Nanobody variants against a Paenibacillus phosphotransferase family protein

The target is a phosphotransferase enzyme family protein from unclassified Paenibacillus, and the sequence shown may be one domain of it.

Target sequence: MSDVLSYGRTVGEISFALQQFESDSVDVAYPAIAFHDFYNLHSLSNQTKINEFLVCPPFEIDAEQIAVLQGYYECGFNRAPELNVLPKQMVHHDILVFNLLIDPQSREMSGVLDFDFAARDIRIWELSICLNHLLQHEDQTLTKVELFLDEYRKNMRLTRAEIDWIPYTMQLYYVSLLSIYIGQHLAGRNIASYFQLMLKQLMIRKEWMERNQHEFVEMLYSKCL

Starting nanobody, the first working design: QVQLQESGGGLVQAGGSLRLSCAASGTTSNILSTGWYRQAPGKERELVASIDILGDTKYADSVKGRFTISRDNAKNTVYLQMNSLKPEDTAVYYCAVETLLPGIRPREETYWGQGTQVTVSS

Here is the predicted structure of the unmutated complex.
């Protein structure tokens, strides 16, 4: 309960700070990326290599799940121009509880780790990534989302267009990770279990959106417009 | 966070059987593998058997053919069936899960149970 509030506050504060940082980037050059640009996230996993992997996987993958994943690649690629016009700022891309330092006395964030992936991108990637981490529990997850957003909104507001895209970017997150993992496989790393687990998470999120998207989007409008 | 509840240990005579259970709760959708480890007094903890998300199993040479690891996904429970027990199998048996922290650089985290005593008398 209190961890969710602290996480929401921290993510909001980081997002606001990174928004201000963009004007002062003289000494540190961060690249611009589009995290939904699946074929360019890892140097070894271009479109040809990803397509070859999905047609003839090097380990057993459920054929229905491959077909669903192929659909996300096609749709996400075709709709990328619509995403590319959304508001941008510096985005951390990896704000997980384990990347946060907590002051044991104040119980407040004292630092953030792992800025290796910080880049200018559409800003809803930060919120989309963090919301996925909240939704990994088996309980009533909309209550946790509400608590998170009550703190997040203290520092951040979103446009309606951004909110309309968040359900989809939350699903595309896993496609982006899988694209990177395919590149790691091509570099000789054993990623079979990681791939299966993230593909499972995509399926879980897809089903969750089928059931909850209306209420979830209405909550985002209520909390974050 | 994953919480593990072990059960099924106890005292058994040589040649007997026990079935250990490890029930996982909490954030179980991120579990990559579950394993049983054992530690006798004064010795280092050693892997006994493991099963990963793909269903692939591994066994220590000393238990191969006698122990069987299995998983019930509906109950989030992993079992270790231990047959033809020997006094050398006497140890505290620990369940451990490896979880995946999702991210661009995936990270594994290990959670341990409290352990259950298995004693094989001759």
């Amino acid at each position: 309960m209190s961890d969710v509030l602290s996480y929401g506050r921290t993510v909001g504060e980081i997002s606001f700070a990174l928004q201000q940082f963009e004007s002062d980037s003289v000494d540190v050059a961060y690249p611009a990326i589009a995290f939904h640009d699946f074929y360019n996230l890892h140097s070894l996993s271009n479109q040809t290599k990803i397509n070859e992997f999905l047609v003839c996987p090097p380990f057993e993958i459920d054929a229905e799940q491959i077909a669903v994943l192929q659909g996300y690649y096609e749709c996400g690629f075709n709709r990328a121009p619509e995403l590319n016009v959304l508001p941008k700022q510096m985005v951390h891309h990896d704000i997980l509880v384990f990347n946060l330092l907590i002051d044991p006395q104040s119980r407040e964030m004292s630092g953030v780790l792992d800025f290796d992936f910080a880049a200018r991108d559409i800003r809803i990637w930060e919120l989309s990534i963090c919301l996925n981490h909240l939704l990994q529990h088996e309980d009533q997850t909309l209550t946790k989302v509400e608590l998170f957003l009550d703190e997040y909104r203290k520092n951040m507001r979103l446009t309606r267009a951004e909110i309309d895209w968040i359900p989809y970017t939350m699903q595309l997150y896993y496609v982006s990770l899988l694209s990177i993992y395919i590149g790691q496989h091509l570099a000789g790393r054993n990623i079979a279990s990681y791939f299966q687990l993230m593909l499972k998470q995509l399926m879980i999120r897809k089903e969750w959106m089928e059931r909850n998207q209306h209420e979830f989007v209405e909550m985002l409008y209520s909390k974050c417009l | 966070q994953v919480q593990l509840q072990e059960s099924g240990g106890g005292l058994v005579q040589a040649g007997g059987s026990l079935r250990l259970s490890c029930a996982a709760s909490g954030t179980t959708s991120n579990i990559l593998s579950t394993g049983w480890y054992r530690q006798a007094p004064g010795k280092e903890r050693e892997l006994v058997a493991s099963i990963d998300i793909l269903g692939d199993t591994k066994y220590a040479d000393s238990v191969k053919g006698r122990f069987t690891i299995s998983r019930d996904n509906a109950k989030n429970t992993v079992y270790l069936q231990m047959n033809s027990l020997k006094p050398e199998d006497t140890a505290v048996y620990y369940c451990a899960v490896e979880t995946l922290l999702p991210g661009i650089r995936p990270r594994e985290e290990t959670y341990w149970g409290q352990g259950t005593q298995v004693t094989v008398s001759s």

Every structure and every binding outcome reported here is computed from modeled complexes of target and binder; none is measured. Residues are numbered sequentially along each chain.

The first mutant carries T99V, in the third binding loop (CDR3). It is predicted to behave as a binder equivalent to the working design, which stays unchanged. Thr99 has no steady contact with the target, and neither does Val99. The two side chains are similar in size, so a small effect is unsurprising. The one contact lost is elsewhere, where the binder's Pro102 no longer packs against target His133.

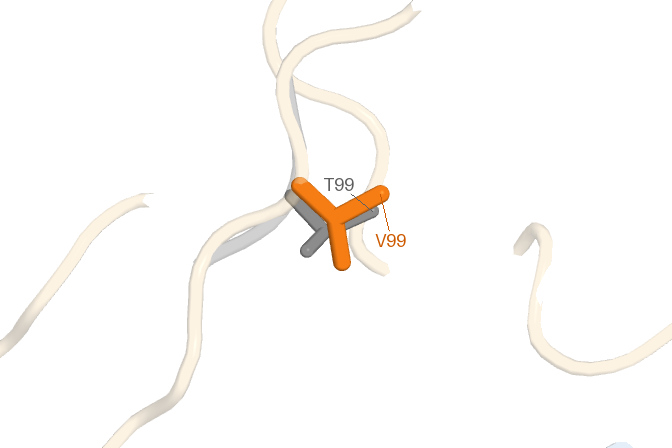
Close-up of T99V, with the old side chain in gray and the new one in orange; target residues would be blue, but none is close enough to be drawn. In every panel, a dashed line is a polar contact in that particular model; some don't hold up in repeat predictions, and the text doesn't count them.

The next mutant carries I53F, in CDR2. In simulations of the complex, it is predicted to bind more favorably than the working design, and the change is kept. Ile53 packs against target Ser193 and Leu197; Phe53 holds both and adds Gln196, probably because its larger aromatic side chain covers more surface. Elsewhere, binder Leu100 gains target Met198, and the backbones of Ile104 and Pro106 gain hydrogen bonds to Gln184 and Arg189. Binder Thr28 loses its hydrogen bond to Glu138, while Leu54 and Pro102 lose packing on Gln196 and His133.

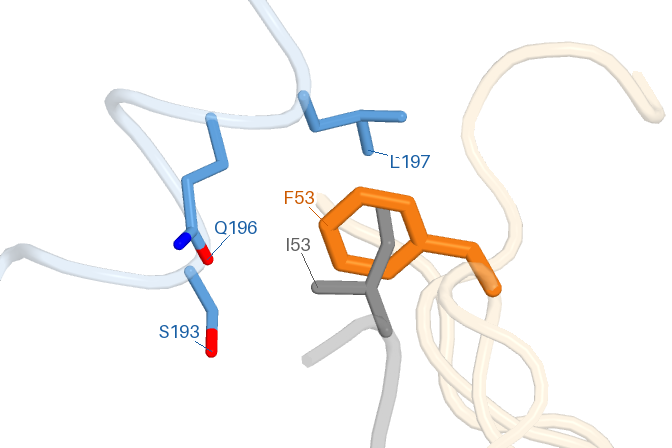
Close-up of I53F with target residues Ser193, Gln196 and Leu197.

F53L + L101I changes CDR2 and CDR3 together. This mutant is expected to bind the target worse, and the working design stands. Leu53 still packs against target Ser193, Gln196 and Leu197, and Ile101 still meets Phe98 as Leu101 does. The losses lie elsewhere: both hydrogen bonds of binder Ser29, to Gln136 and Gln201, and the one from the Ile104 backbone to Gln184. Asn30 gains a bond to Gln201. Leucine's smaller, non-aromatic side chain may contribute, but the pair does not separate the two effects.

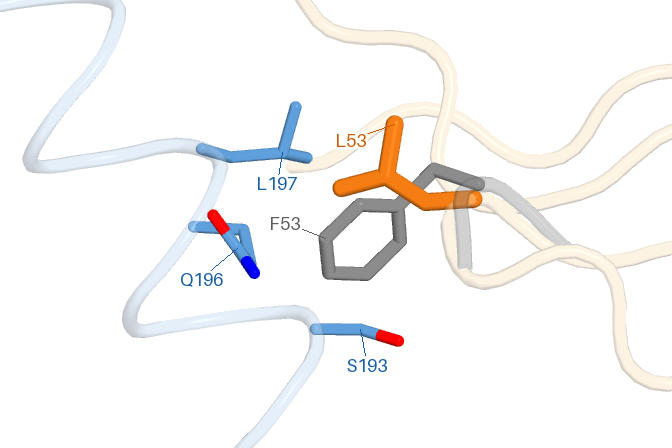
Close-up of F53L, the old binder laid onto the new pose, with target residues Ser193, Gln196 and Leu197.

T27N + L54W alters CDR1 and CDR2. The mutant is predicted to behave as a compromised binder and is not carried forward. Asn27 packs on target His137, as Thr27 does. Leu54 makes only slight contact with Gln196, whereas Trp54 packs on both Ala192 and Gln196. Binder Arg107 also gains a salt bridge with Asp114. Against this, the Ser29 backbone loses its hydrogen bond to Gln201, Asn30 exchanges Gln136 for Gln201, and Leu100 loses Met198. The bulk of tryptophan may disturb its surroundings, though the contacts do not prove it.

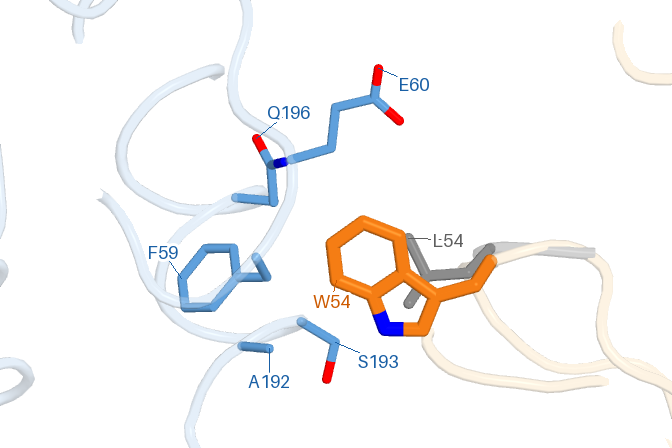
Close-up of L54W, the old binder laid onto the new pose, with target residues Phe59, Glu60, Ala192, Ser193 and Gln196.

N30D + L54V touches the same two loops. In simulations of the complex, the mutant is predicted to bind less favorably than the working design, which remains in place. Asp30 keeps the hydrogen bond that Asn30 makes to target Gln136, and Val54 touches Gln196 as lightly as Leu54 does. Binder Thr28 gains a hydrogen bond to Glu138 and Phe53 gains packing on Lys200, while the Ser29 backbone loses Gln201. This mixed balance does not explain the decline.

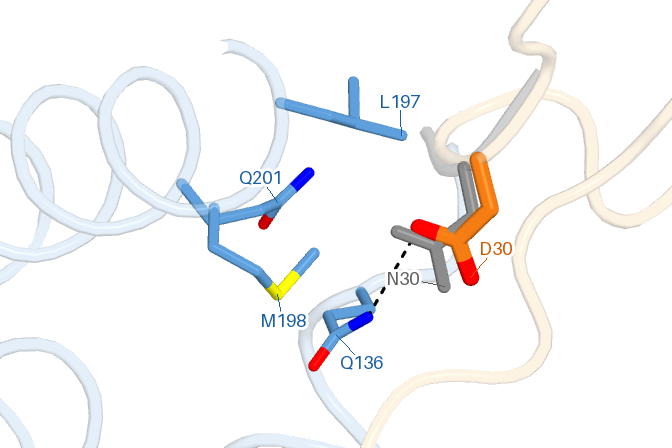
Close-up of N30D with target residues Gln136, Leu197, Met198 and Gln201.

T28G + F53L + R105L + P106G spans all three loops. This mutant is expected to bind the target far worse, and the working design is retained. No reliable model of its interface emerges, so only the old contacts can be described. Thr28 lightly touches target Gln136 and Glu138; Phe53 packs on Ser193, Gln196 and Leu197; Arg105 forms a salt bridge with Asp116 and packs on Phe117; Pro106 packs on Tyr181, Arg189 and Tyr194. Uncharged leucine cannot replace the salt bridge, a likely part of the loss, but the four changes are not separated.

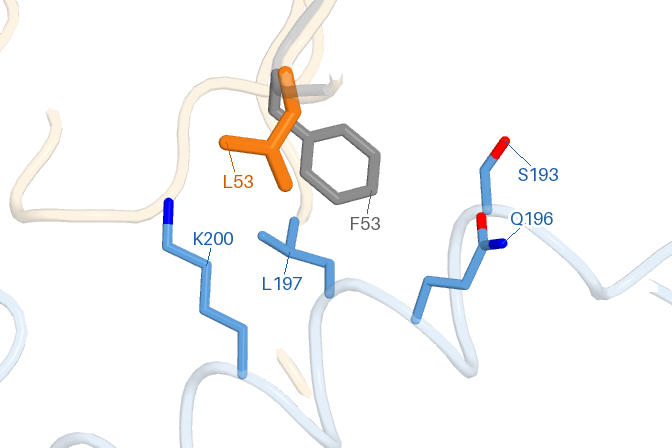
Close-up of F53L, the variant laid onto the earlier design's pose, with target residues Ser193, Gln196, Leu197 and Lys200.

N30L + L101F + I104G + R105Y combines one CDR1 change with three in CDR3. The mutant is predicted to behave as a severely compromised binder and is dropped. Again the interface cannot be modeled with confidence. At stake are the hydrogen bond from binder Asn30 to target Gln136, the packing of Leu101 on Phe98, the packing of Ile104 on Phe35, Phe117 and Ile180, and the Arg105 salt bridge with Asp116. Leucine cannot make the first and neutral tyrosine cannot make the last, but the share of each change is unknown.

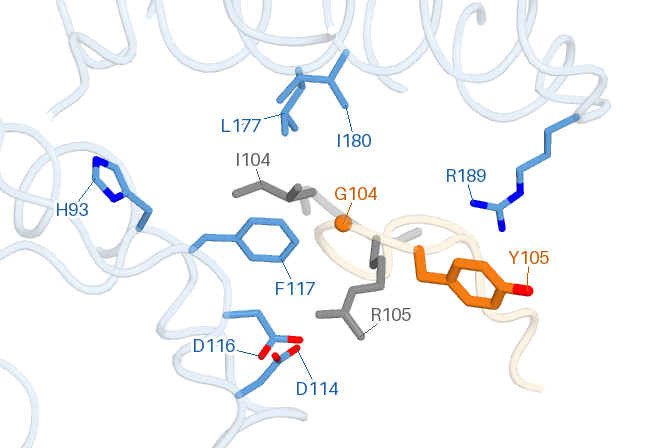
Close-up of I104G and R105Y, the variant laid onto the earlier design's pose, with target residues His93, Asp114, Asp116, Phe117, Leu177, Ile180 and Arg189.

G103L is a single change in CDR3. In simulations of the complex, it is predicted to bind far less favorably than the working design, which is unchanged. The backbone of residue 103 keeps its hydrogen bond to target Tyr181, and Leu103 even adds packing on Asp94 and Leu96. Binder Pro102 gains a backbone hydrogen bond to Tyr173, while Pro106 loses its own to Arg189. The likely problem is size: glycine has no side chain to accommodate, and leucine does.

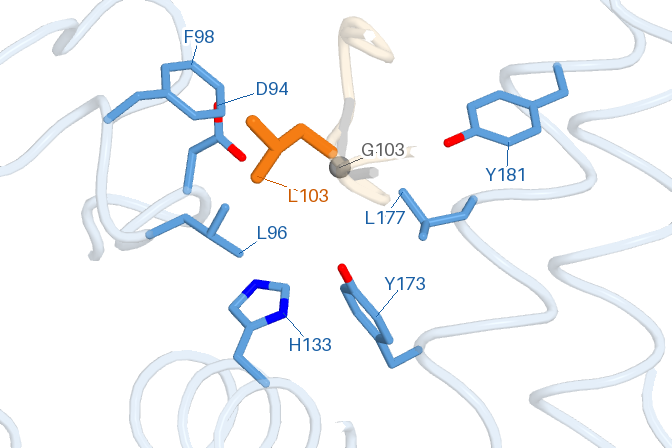
Close-up of G103L with target residues Asp94, Leu96, Phe98, His133, Tyr173, Leu177 and Tyr181.

T27D + I104P joins CDR1 and CDR3. This mutant is expected to bind the target better, and both changes are kept. Thr27 packs on target His137; Asp27 only grazes Gln136 and His137. Pro104 keeps the packing on Phe117 and the backbone hydrogen bond to Gln184 but gives up Phe35 and Ile180. Binder Ser29 gains packing on Gln136. The contacts, fewer at both changed positions, do not account for the gain, nor show which change brings it.

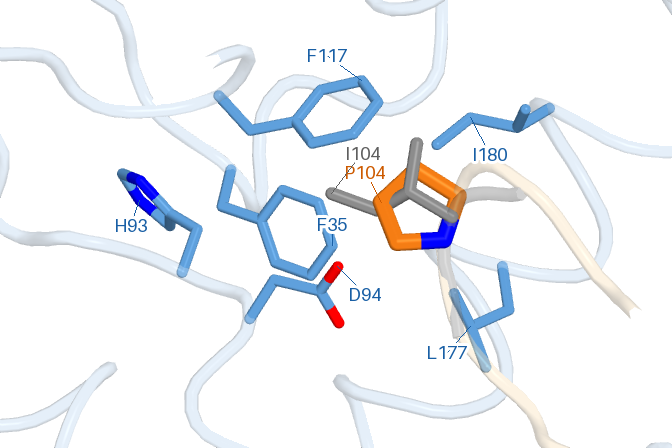
Close-up of I104P with target residues Phe35, His93, Asp94, Phe117, Leu177 and Ile180.

P104W revisits that CDR3 position. The mutant is predicted to behave as a binder equivalent to the working design, so Pro104 stays. Trp104 keeps Phe117 and the backbone bond to Gln184, adds packing on target Ile33, Phe35, His93, Asp94 and Ile180, and hydrogen-bonds to the backbone of His93. Binder Pro102 gains Phe98 and Arg105 gains packing on Asp116, while Gly26 loses a backbone hydrogen bond to Glu138. Tryptophan's size explains the wider contact, but not why it brings no predicted benefit.

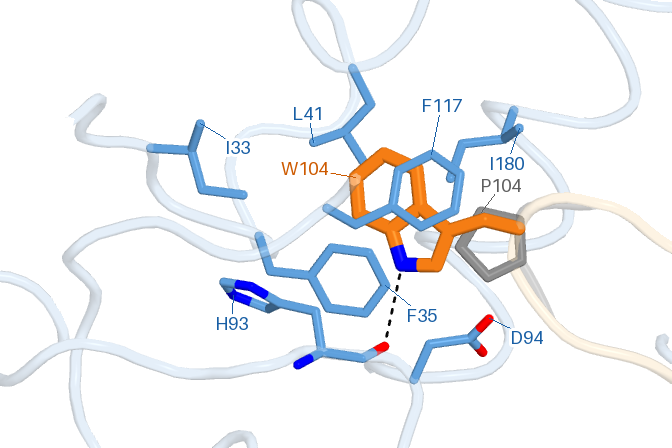
Close-up of P104W with target residues Ile33, Phe35, Leu41, His93, Asp94, Phe117 and Ile180.

D52N + T99V + L101M + R107F places one change in CDR2 and three in CDR3. In simulations of the complex, the mutant is predicted to bind more favorably than the working design, and all four changes are kept. Residues 52 and 99 lack steady target contacts before and after. Met101 packs on target Phe98 as Leu101 does, and Phe107 packs there as Arg107 does. Binder Pro104 gains Asp94. An aromatic residue beside Phe98 may help, but the gain belongs to the group.

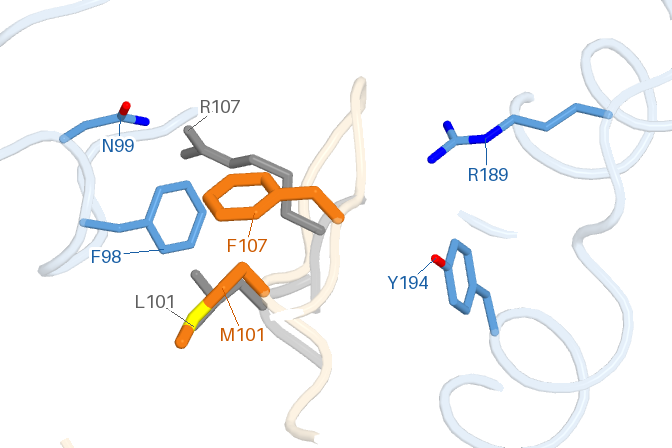
Close-up of R107F and L101M with target residues Phe98, Asn99, Arg189 and Tyr194.

T28I is a single CDR1 change. This mutant is expected to bind the target about the same, and Thr28 is retained. Neither Thr28 nor Ile28 makes steady contact with the target, which fits the small effect. Binder Pro104 loses its packing on Asp94.

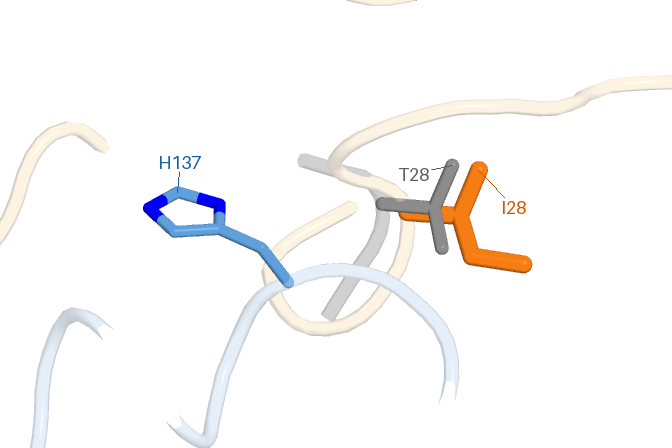
Close-up of T28I with target residue His137.

T28I + E109R repeats that change and adds one in CDR3. The mutant is predicted to behave as a binder equivalent to the working design, and neither change is kept. Ile28 now grazes target Glu138, and Arg109 grazes Phe98 where Glu109 has no steady contact. Pro104 again loses Asp94. Such slight contacts plausibly matter little.

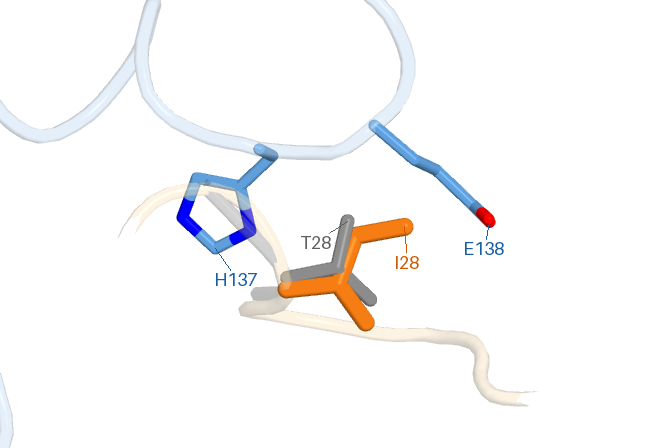
Close-up of T28I with target residues His137 and Glu138.

G26Y + L32T + F53W + L54P changes CDR1 and CDR2. In simulations of the complex, the mutant is predicted to bind far less favorably than the working design, which stands. Leu32 packs on target Ser193, Tyr194 and Leu197; Thr32, smaller and more polar, loses Leu197, a plausible contributor. Trp53 keeps Phe53's packing on Gln196 and Leu197. Residue 26 shifts its light touch from His137 to Glu138, and Pro54 adds a light touch on Ser193 to that on Gln196. Binder Ser29 loses packing on Gln136 and trades its backbone bond to Gln201 for another hydrogen bond there, while Asn30 loses Gln136. No single change can be blamed.

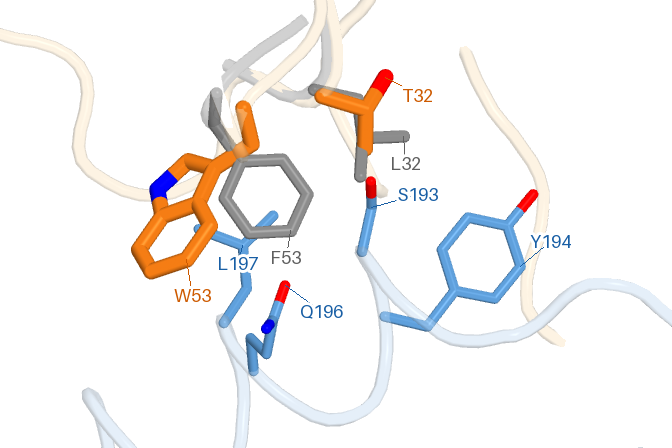
Close-up of F53W and L32T, the old binder laid onto the new pose, with target residues Ser193, Tyr194, Gln196 and Leu197.

S29D + L100P + P102T + G103A alters CDR1 and CDR3. This mutant is expected to bind the target far worse and is set aside. Its interface has no dependable model. Before the changes, binder Ser29 hydrogen-bonds to target Gln136 and Gln201, Leu100 packs on Tyr194, Leu197 and Met198, Pro102 packs on Leu96 and Met198, and the Gly103 backbone bonds to Tyr181. Threonine is more polar than proline and may suit the Leu96 and Met198 surface less well, but the contributions remain entangled.

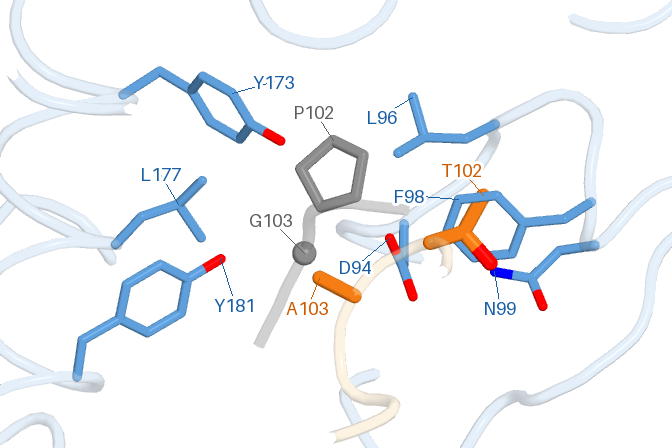
Close-up of P102T and G103A, the variant laid onto the earlier design's pose, with target residues Asp94, Leu96, Phe98, Asn99, Tyr173, Leu177 and Tyr181.

N30R + L32A + F53I + R105F again spans all three loops. The mutant is predicted to behave as a severely compromised binder, and the working design is kept. No trustworthy interface is modeled. The old contacts at risk are hydrogen bonds from binder Asn30 to target Gln136 and Gln201, packing of Leu32 on Ser193, Tyr194 and Leu197, packing of Phe53 on Gln196 and Leu197, and salt bridges from Arg105 to Asp114 and Asp116. Phenylalanine has no charge to offer those acids, a likely but unisolated cause.

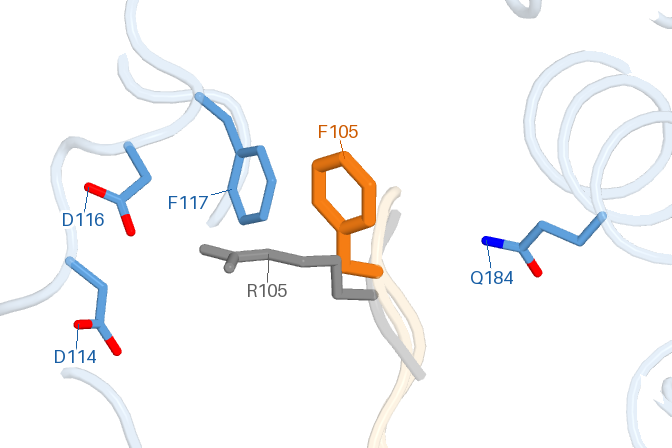
Close-up of R105F with target residues Asp114, Asp116, Phe117 and Gln184.

The best design overall is therefore the one carrying T27D + D52N + I53F + T99V + L101M + I104P + R107F, predicted to bind far better than the starting nanobody.

Best design: QVQLQESGGGLVQAGGSLRLSCAASGDTSNILSTGWYRQAPGKERELVASINFLGDTKYADSVKGRFTISRDNAKNTVYLQMNSLKPEDTAVYYCAVEVLMPGPRPFEETYWGQGTQVTVSS

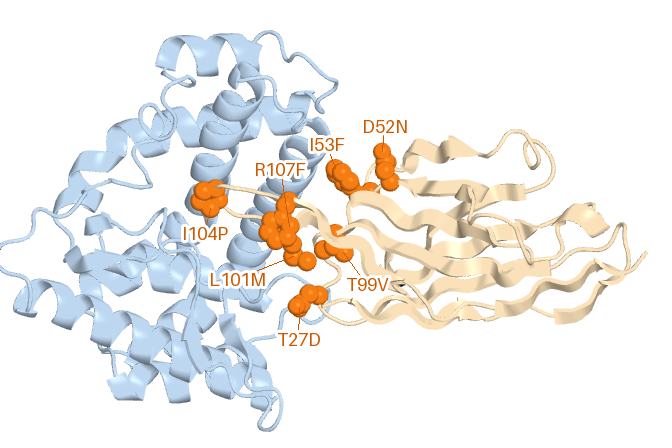
The whole complex, target pale blue and binder pale orange, with the side chains that differ from the start as orange spheres.

Taken together, the predictions favor a binder that sets greasy side chains against the target's 193 to 198 helix stretch and a positive charge against its acids. At position 53, phenylalanine is the best supported choice, since it improves on isoleucine alone; leucine, tryptophan and isoleucine appear there later only in weaker combinations. Leu32 and Leu100 serve the same surface, and their replacements, tested only in groups, all accompany large losses. Arg105 faces Asp114 and Asp116, and each group that swaps it for a neutral residue fares far worse, so keeping the charge is prudent though not proven in isolation.

Position 103 should stay glycine: leucine alone is strongly unfavorable, and alanine appears only in a failed group. Position 104 accepts proline or tryptophan about equally, so more contact there is not automatically better. Near target Phe98, Met101 and Phe107 belong to an improving group, without individual proof. Ser29 and Asn30 supply hydrogen bonds to Gln136 and Gln201 and are best left small and polar. Leu54 is also best kept, since every group replacing it does worse. Positions 28 and 99 appear tolerant, offering little to gain. The main things to avoid are bulk at 103, loss of charge at 105, and many simultaneous changes among the contact residues.